# Varying a minibinder against a FeoA-like protein

Our target was a ferrous iron transporter FeoA-like domain-containing protein from Betaproteobacteria, or possibly one domain of it. The site spanned several strands, the loops beside them and an adjoining helical surface.

Target sequence: MQRTHMTLDQASLNQPLIVRAVHAFKAPSEWVHWLEDIGFIAGEHAMILKRPLISGGALVVRIGLSTFALHPEEAACVEVTALI

The binder had 93 residues and faced this site with two helices.

Starting sequence: GEEQRRREVAIIAQAIRDSLAALQIAKRRRAAGSSPEGAERDLVLAKRLFEIFLQLVEAFAEVGPVEEEERTVGRLIEETRASFEAFLEKMAQ

Computed backbone of the complex, before any changes:
């Protein structure tokens, strides 16, 4: 039985999340490194603060005490779980 | 409503400030003598942050006018753009 993981791009607005891992999947592997550099590491708290109005626009995400914008394809590299 | 727009502008401004802060860390690493691998990693990061910054500028424009914050956020945008462009131009040499 395979559990469906949730990625950051799929989470609801203002949903409290915990980062599980960052995976490249089909993305360039250097994306994993810079996502980790800005704080997407296992155990860190995350939350989507703003969704784009236009498809393909950037998500604005809180990660720890910082706020960053991510493209949906970058957010899709971040595996998360809901806190509640 | 105008209250929601103000909240969204504040979120966008914070993301711009945090992106600039991340760039400043990369600039300090370069000044301290990064390895070739570290310099390439910082360049990749800076390029991605700049692409995201441009999206934040578009998001700000879409929110619409918020008179009290428009000048302040506009100046933040201009300063941030200049910092990114200067760094990326220098790293491209």
């Amino acid at each position: 039985m395979q559990r469906t993981h949730m990625t950051l791009d799929q989470a609801s607005l203002n949903q409290p999340l915990i980062v599980r891992a960052v995976h490249a999947f089909k993305a360039p592997s250097e994306w994993v490194h810079w996502l980790e550099d800005i704080g997407f590491i296992a155990g860190e708290h995350a939350m989507i603060l703003k969704r784009p109005l236009i498809s393909g626009g950037a998500l604005v995400v809180r990660i720890g005490l910082s706020t960053f914008a991510l493209h949906p394809e970058e957010a899709a590299c971040v595996e998360v779980t809901a806190l509640i | 409503g105008e209250e929601q727009r103000r909240r969204e502008v504040a979120i966008i401004a914070q993301a711009i400030r945090d992106s600039l802060a991340a760039l400043q860390i990369a600039k300090r690493r370069r000044a301290a003598g990064s390895s070739p691998e570290g310099a390439e990693r910082d360049l990749v990061l800076a390029k991605r942050l700049f692409e995201i910054f441009l999206q934040l500028v578009e998001a700000f424009a879409e929110v619409g006018p918020v008179e009290e914050e428009e000048r302040t956020v506009g100046r933040l945008i201009e300063e941030t753009r200049a910092s990114f462009e200067a760094f990326l131009e220098k790293m491209a040499q």

Each round compared a variant with the best design so far, the incumbent. All structures and binding effects were computed rather than measured, so they may be mistaken.

## 1. Leucine in place of Asp18, valine in place of Arg48

Computationally, the binder carrying leucine in place of Asp18 and valine in place of Arg48 bound far less favorably than the starting design. Asp18, on the first helix, had hydrogen-bonded to the backbone of target Thr67. Arg48, on the second, had lain against target Trp31 and Trp34 and paired with target Glu74. The variant could not be placed reliably, and this round alone could not apportion the loss.

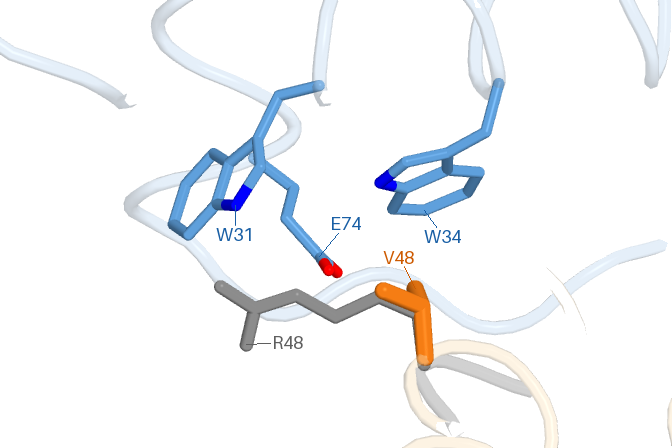
Valine in place of Arg48, overlaid on the earlier pose, with the old side chain gray, the new one orange, and target Trp31, Trp34 and Glu74 blue. Dashes in these pictures mark polar contacts in a single prediction; some don't hold up in repeat predictions, and the text doesn't count them.

## 2. Glycine in place of Ala59

For glycine in place of Ala59, the model expected binding to hold, and the incumbent stayed. On the second helix, alanine had only grazed target Lys50, and glycine grazed target Leu53, so the methyl group apparently contributed little.

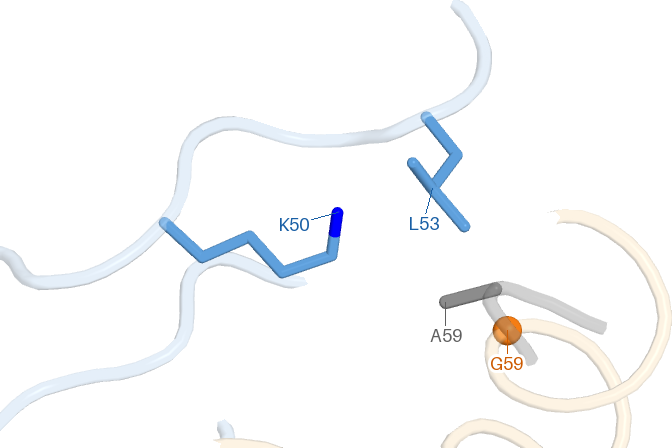
Glycine in place of Ala59, with target Lys50 and Leu53.

## 3. Leucine in place of Ser19

In silico, leucine in place of Ser19 lowered affinity sharply. Either residue at this first-helix position merely brushed target Phe68, so the contacts did not explain the loss.

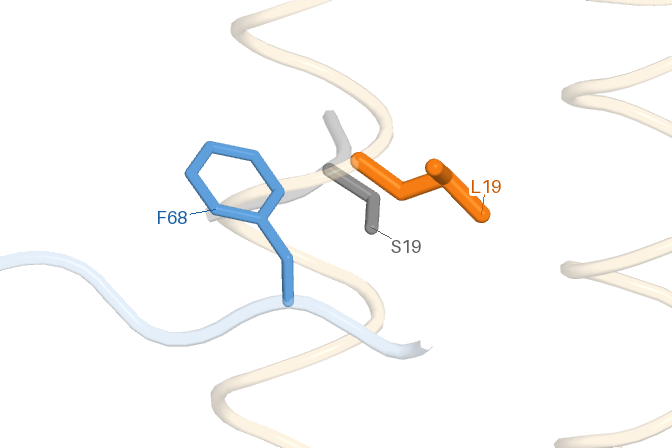
Leucine in place of Ser19, with target Phe68.

## 4. Glutamine in place of Arg41

For predicted binding, glutamine in place of Arg41 was essentially inconsequential, and arginine stayed. This second-helix position traded a salt bridge with target Asp37 for packing against target His33. Perhaps the new contact compensated, or the charge pair was worth little.

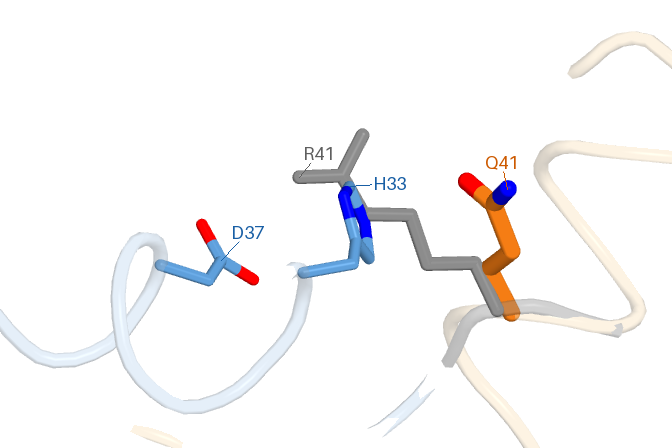
Glutamine in place of Arg41, with target His33 and Asp37.

## 5. Valine in place of Arg48

With valine introduced in place of Arg48, predicted affinity rose, and this variant became the incumbent. Valine still touched target Trp34 but gave up target Trp31 and Glu74, while binder Val44 lost contact with target Glu30. A compact nonpolar group may have suited the tryptophan ring better than a long, flexible, charged one. This also pointed to the Asp18 change as the likely culprit in round 1.

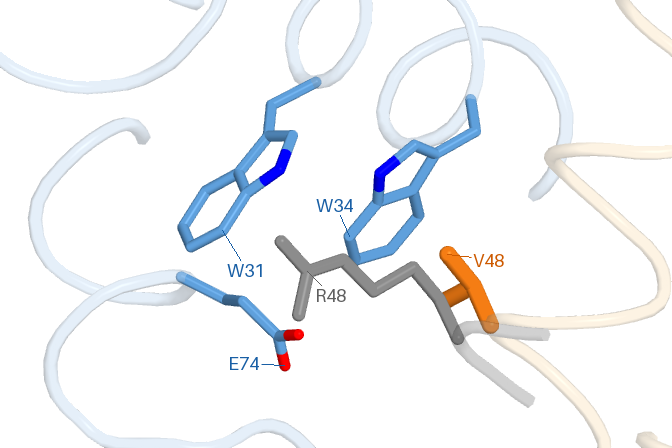
Valine in place of Arg48, with target Trp31, Trp34 and Glu74.

## 6. Leucine in place of Ala15, phenylalanine in place of Leu49

Computationally, the binder carrying leucine in place of Ala15 and phenylalanine in place of Leu49 bound far less favorably than the incumbent. Ala15, on the first helix, had rested on target Thr67, and Leu49, on the second, on target Phe68. No dependable binding arrangement emerged. Either larger side chain could have crowded that strand.

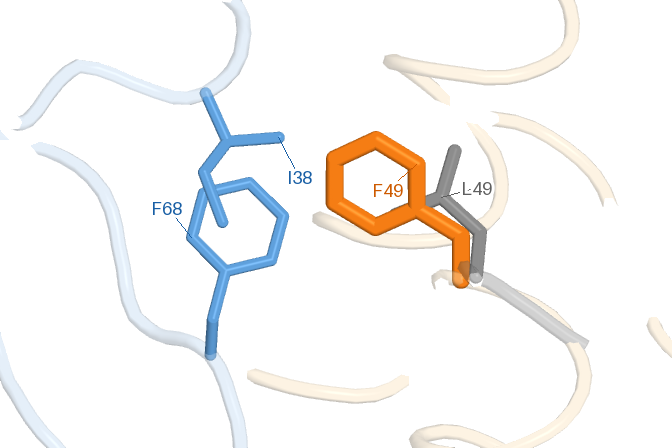
Phenylalanine in place of Leu49, overlaid on the earlier pose, with target Ile38 and Phe68.

## 7. Asparagine in place of Ala15

For asparagine in place of Ala15, the model expected binding to fall steeply. Alanine's methyl group had fitted against target Thr67, whereas the variant found no convincing position on the target. The space was probably too tight for a larger, polar amide.

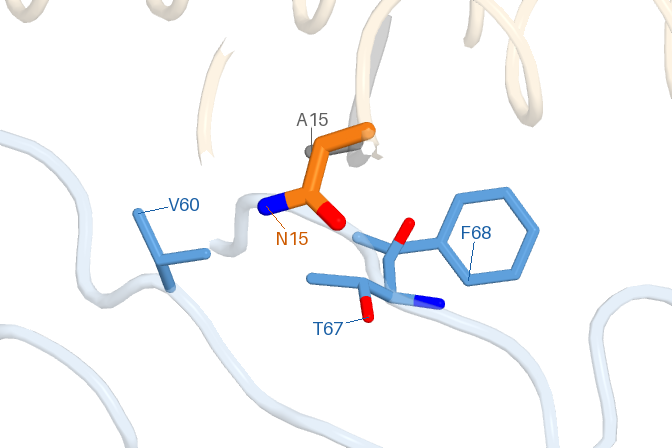
Asparagine in place of Ala15, overlaid on the earlier pose, with target Val60, Thr67 and Phe68.

## 8. Serine in place of Ala15, phenylalanine in place of Glu62

In silico, serine in place of Ala15 with phenylalanine in place of Glu62 lowered affinity greatly. Serine stayed against target Thr67 and added a hydrogen bond to its backbone. On the second helix, phenylalanine kept glutamate's contact with target Leu53 but lost target Ile54. Burying a hydroxyl or removing the acid might have been costly, but the two were not separated.

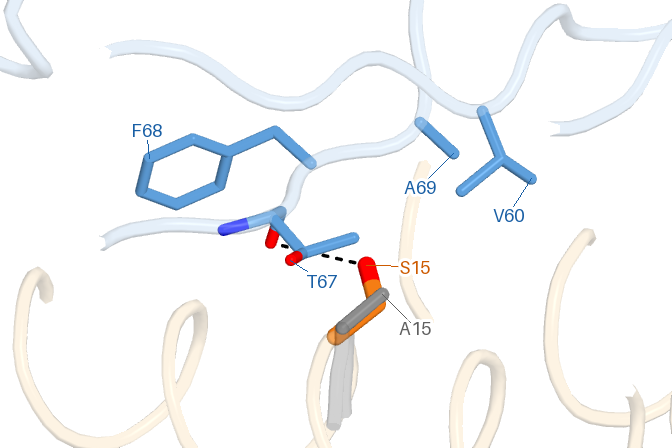
Serine in place of Ala15, with target Val60, Thr67, Phe68 and Ala69.

## 9. Glutamine in place of Leu56

For predicted binding, glutamine in place of Leu56 was beneficial, and the change was carried forward. Leucine, on the second helix, had packed against target Ala69. Glutamine kept that contact and also hydrogen-bonded to the same residue's backbone, plausibly satisfying a polar group on the strand that leucine could not.

Elsewhere, binder Leu45 gained contact with target Asp37, binder Glu62 formed a salt bridge with target Lys50, and target Phe68 exchanged binder Leu49 for binder Ile52 as a partner.

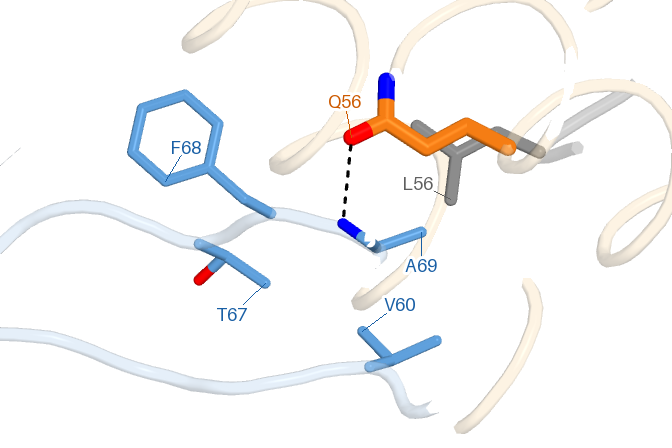
Glutamine in place of Leu56, with target Val60, Thr67, Phe68 and Ala69.

## 10. Proline in place of Arg7

With proline introduced in place of Arg7, predicted affinity fell. Neither residue made lasting contact with the target. Proline lacks the backbone hydrogen used in helical hydrogen bonds, so it may have disturbed the first helix.

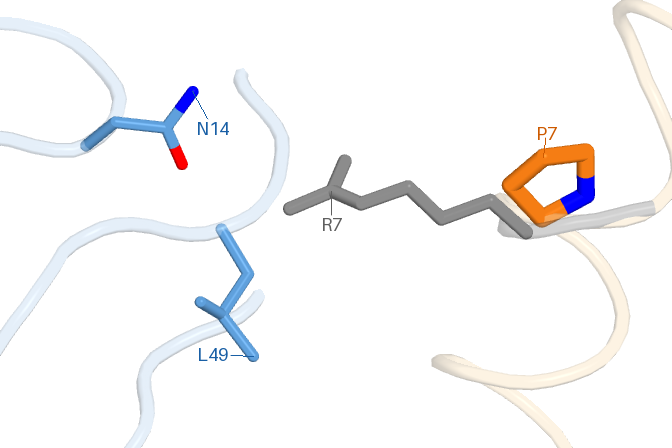
Proline in place of Arg7, with target Asn14 and Leu49.

## 11. Aspartate in place of Val63

Computationally, the binder carrying aspartate in place of Val63 bound much less favorably than the incumbent. Valine had only skimmed target Lys50, and the variant had no trustworthy placement. So faint a contact explained little, though aspartate may have unsettled the second helix or its packing within the binder.

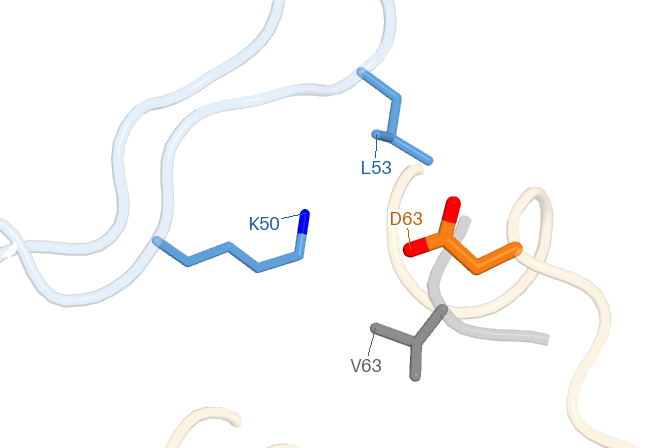
Aspartate in place of Val63, overlaid on the earlier pose, with target Lys50 and Leu53.

## 12. Tryptophan in place of Arg7, lysine in place of Ala15

For tryptophan in place of Arg7 with lysine in place of Ala15, the model expected binding to drop sharply. Arg7 had lacked a consistent target partner, while Ala15 had sat against target Thr67. The new complex was too uncertain to read. Crowding by lysine would fit the earlier results at position 15, although tryptophan could also have contributed.

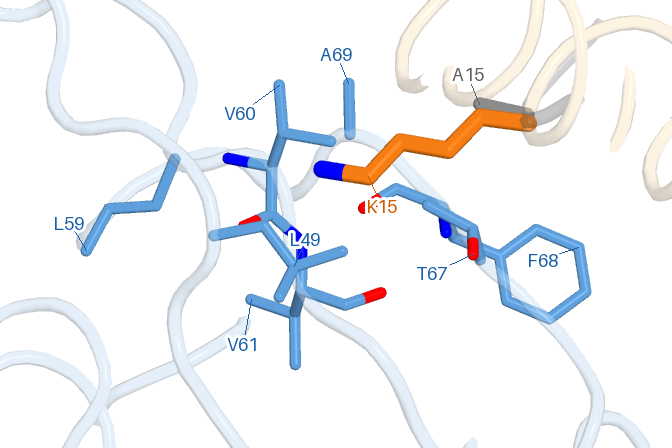
Lysine in place of Ala15, overlaid on the earlier pose, with target residues including Val60, Thr67 and Phe68.

## 13. Glutamine in place of Arg7, tryptophan in place of Ile52

In silico, glutamine in place of Arg7 with tryptophan in place of Ile52 reduced affinity severely. Unlike Arg7, Ile52 had been well engaged, nestling among target Trp34, Phe68 and Leu70. The variant could not be positioned with confidence. Tryptophan may have overfilled this hydrophobic patch, but neither change was tested alone.

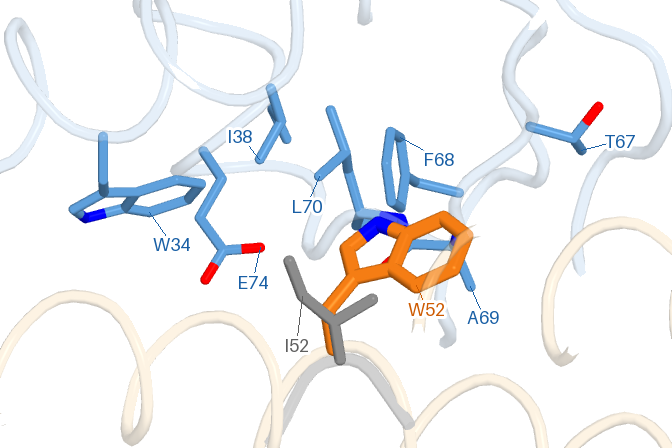
Tryptophan in place of Ile52, overlaid on the earlier pose, with target residues including Trp34, Phe68 and Leu70.

## 14. Tyrosine in place of Arg41

For predicted binding, tyrosine in place of Arg41 was very harmful. In this incumbent, arginine had leaned on target His33, and with tyrosine no reliable complex emerged. Since glutamine had been tolerated earlier, the rigid, bulky ring seemed a likelier cause than the lost charge.

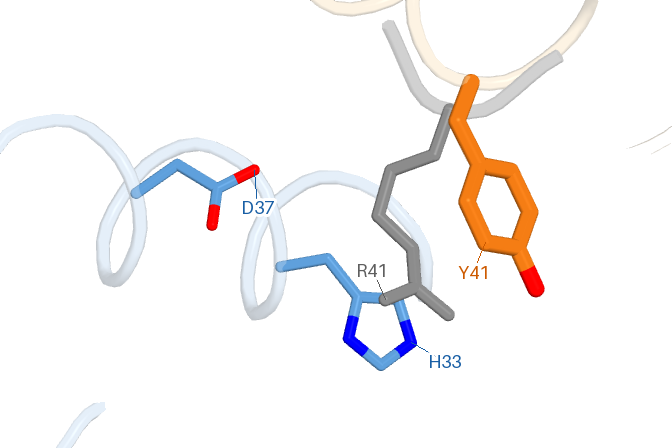
Tyrosine in place of Arg41, overlaid on the earlier pose, with target His33 and Asp37.

## 15. Aspartate in place of Glu8, alanine in place of Val48

With aspartate in place of Glu8 and alanine in place of Val48, predicted affinity rose, and both changes entered the incumbent. Position 8, on the first helix, still touched target Lys50, and position 48 still touched target Trp34. Shorter side chains may have fitted more easily, but the unchanged partners did not reveal which change helped, or why.

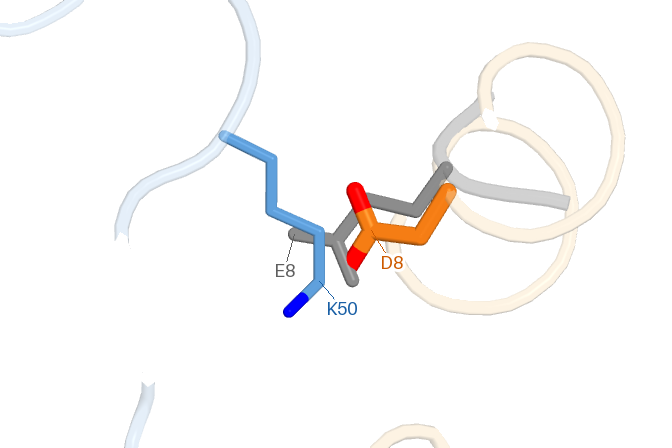
Aspartate in place of Glu8, with target Lys50.

## 16. Leucine in place of Gln56

Computationally, the binder carrying leucine in place of Gln56 bound far less favorably than the incumbent. Leucine still met target Ala69 but could not hydrogen-bond to its backbone. Binder Gln55 also lost its bond to that backbone, and binder Ile52 parted from target Phe68 and Leu70.

New contacts did not compensate: binder Arg7 hydrogen-bonded to target Asn14, binder Asp8 formed a salt bridge with target Lys50, and binder Leu49 regained target Phe68. Together with round 9, this suggested that Gln56 helped seat the surrounding helix.

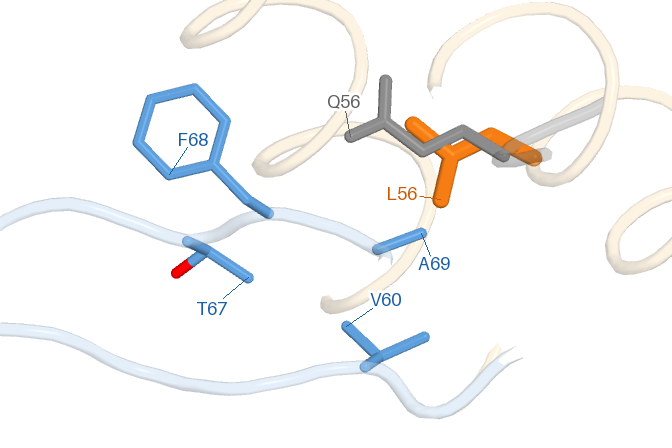
Leucine in place of Gln56, with target Val60, Thr67, Phe68 and Ala69.

## The final design and the target's preferences

The best design came from round 15 and was predicted to bind far better than the start. It carried aspartate in place of Glu8, alanine in place of Arg48 and glutamine in place of Leu56.

Final sequence: GEEQRRRDVAIIAQAIRDSLAALQIAKRRRAAGSSPEGAERDLVLAKALFEIFLQQVEAFAEVGPVEEEERTVGRLIEETRASFEAFLEKMAQ

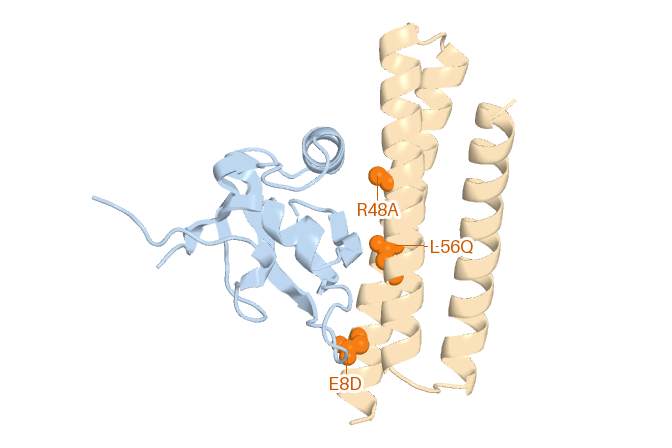
The whole final complex, with the target pale blue, the binder pale orange and the side chains that differ from the start as orange spheres.

So what did this target want? The predictions favored polar side chains that could hydrogen-bond to its strand backbone: binder Asp18 at target Thr67, and binder Gln55 and Gln56 at target Ala69. The evidence was most direct for Gln56.

They also favored modestly sized nonpolar residues, with binder Ala15 against target Thr67, alanine or valine at binder position 48 against target Trp34, and binder Ile52 in the hydrophobic patch. The best design kept two acids, Asp8 and Glu62, beside target Lys50, and binder position 41 accepted flexible arginine or glutamine.

On the binder, the predictions argued against enlarging Ala15, and against proline at 7, leucine at 19 or 56, tyrosine at 41 and aspartate at 63. Less certainly, because those changes came in pairs, they also discouraged leucine at 18, tryptophan at 52 and phenylalanine at 62.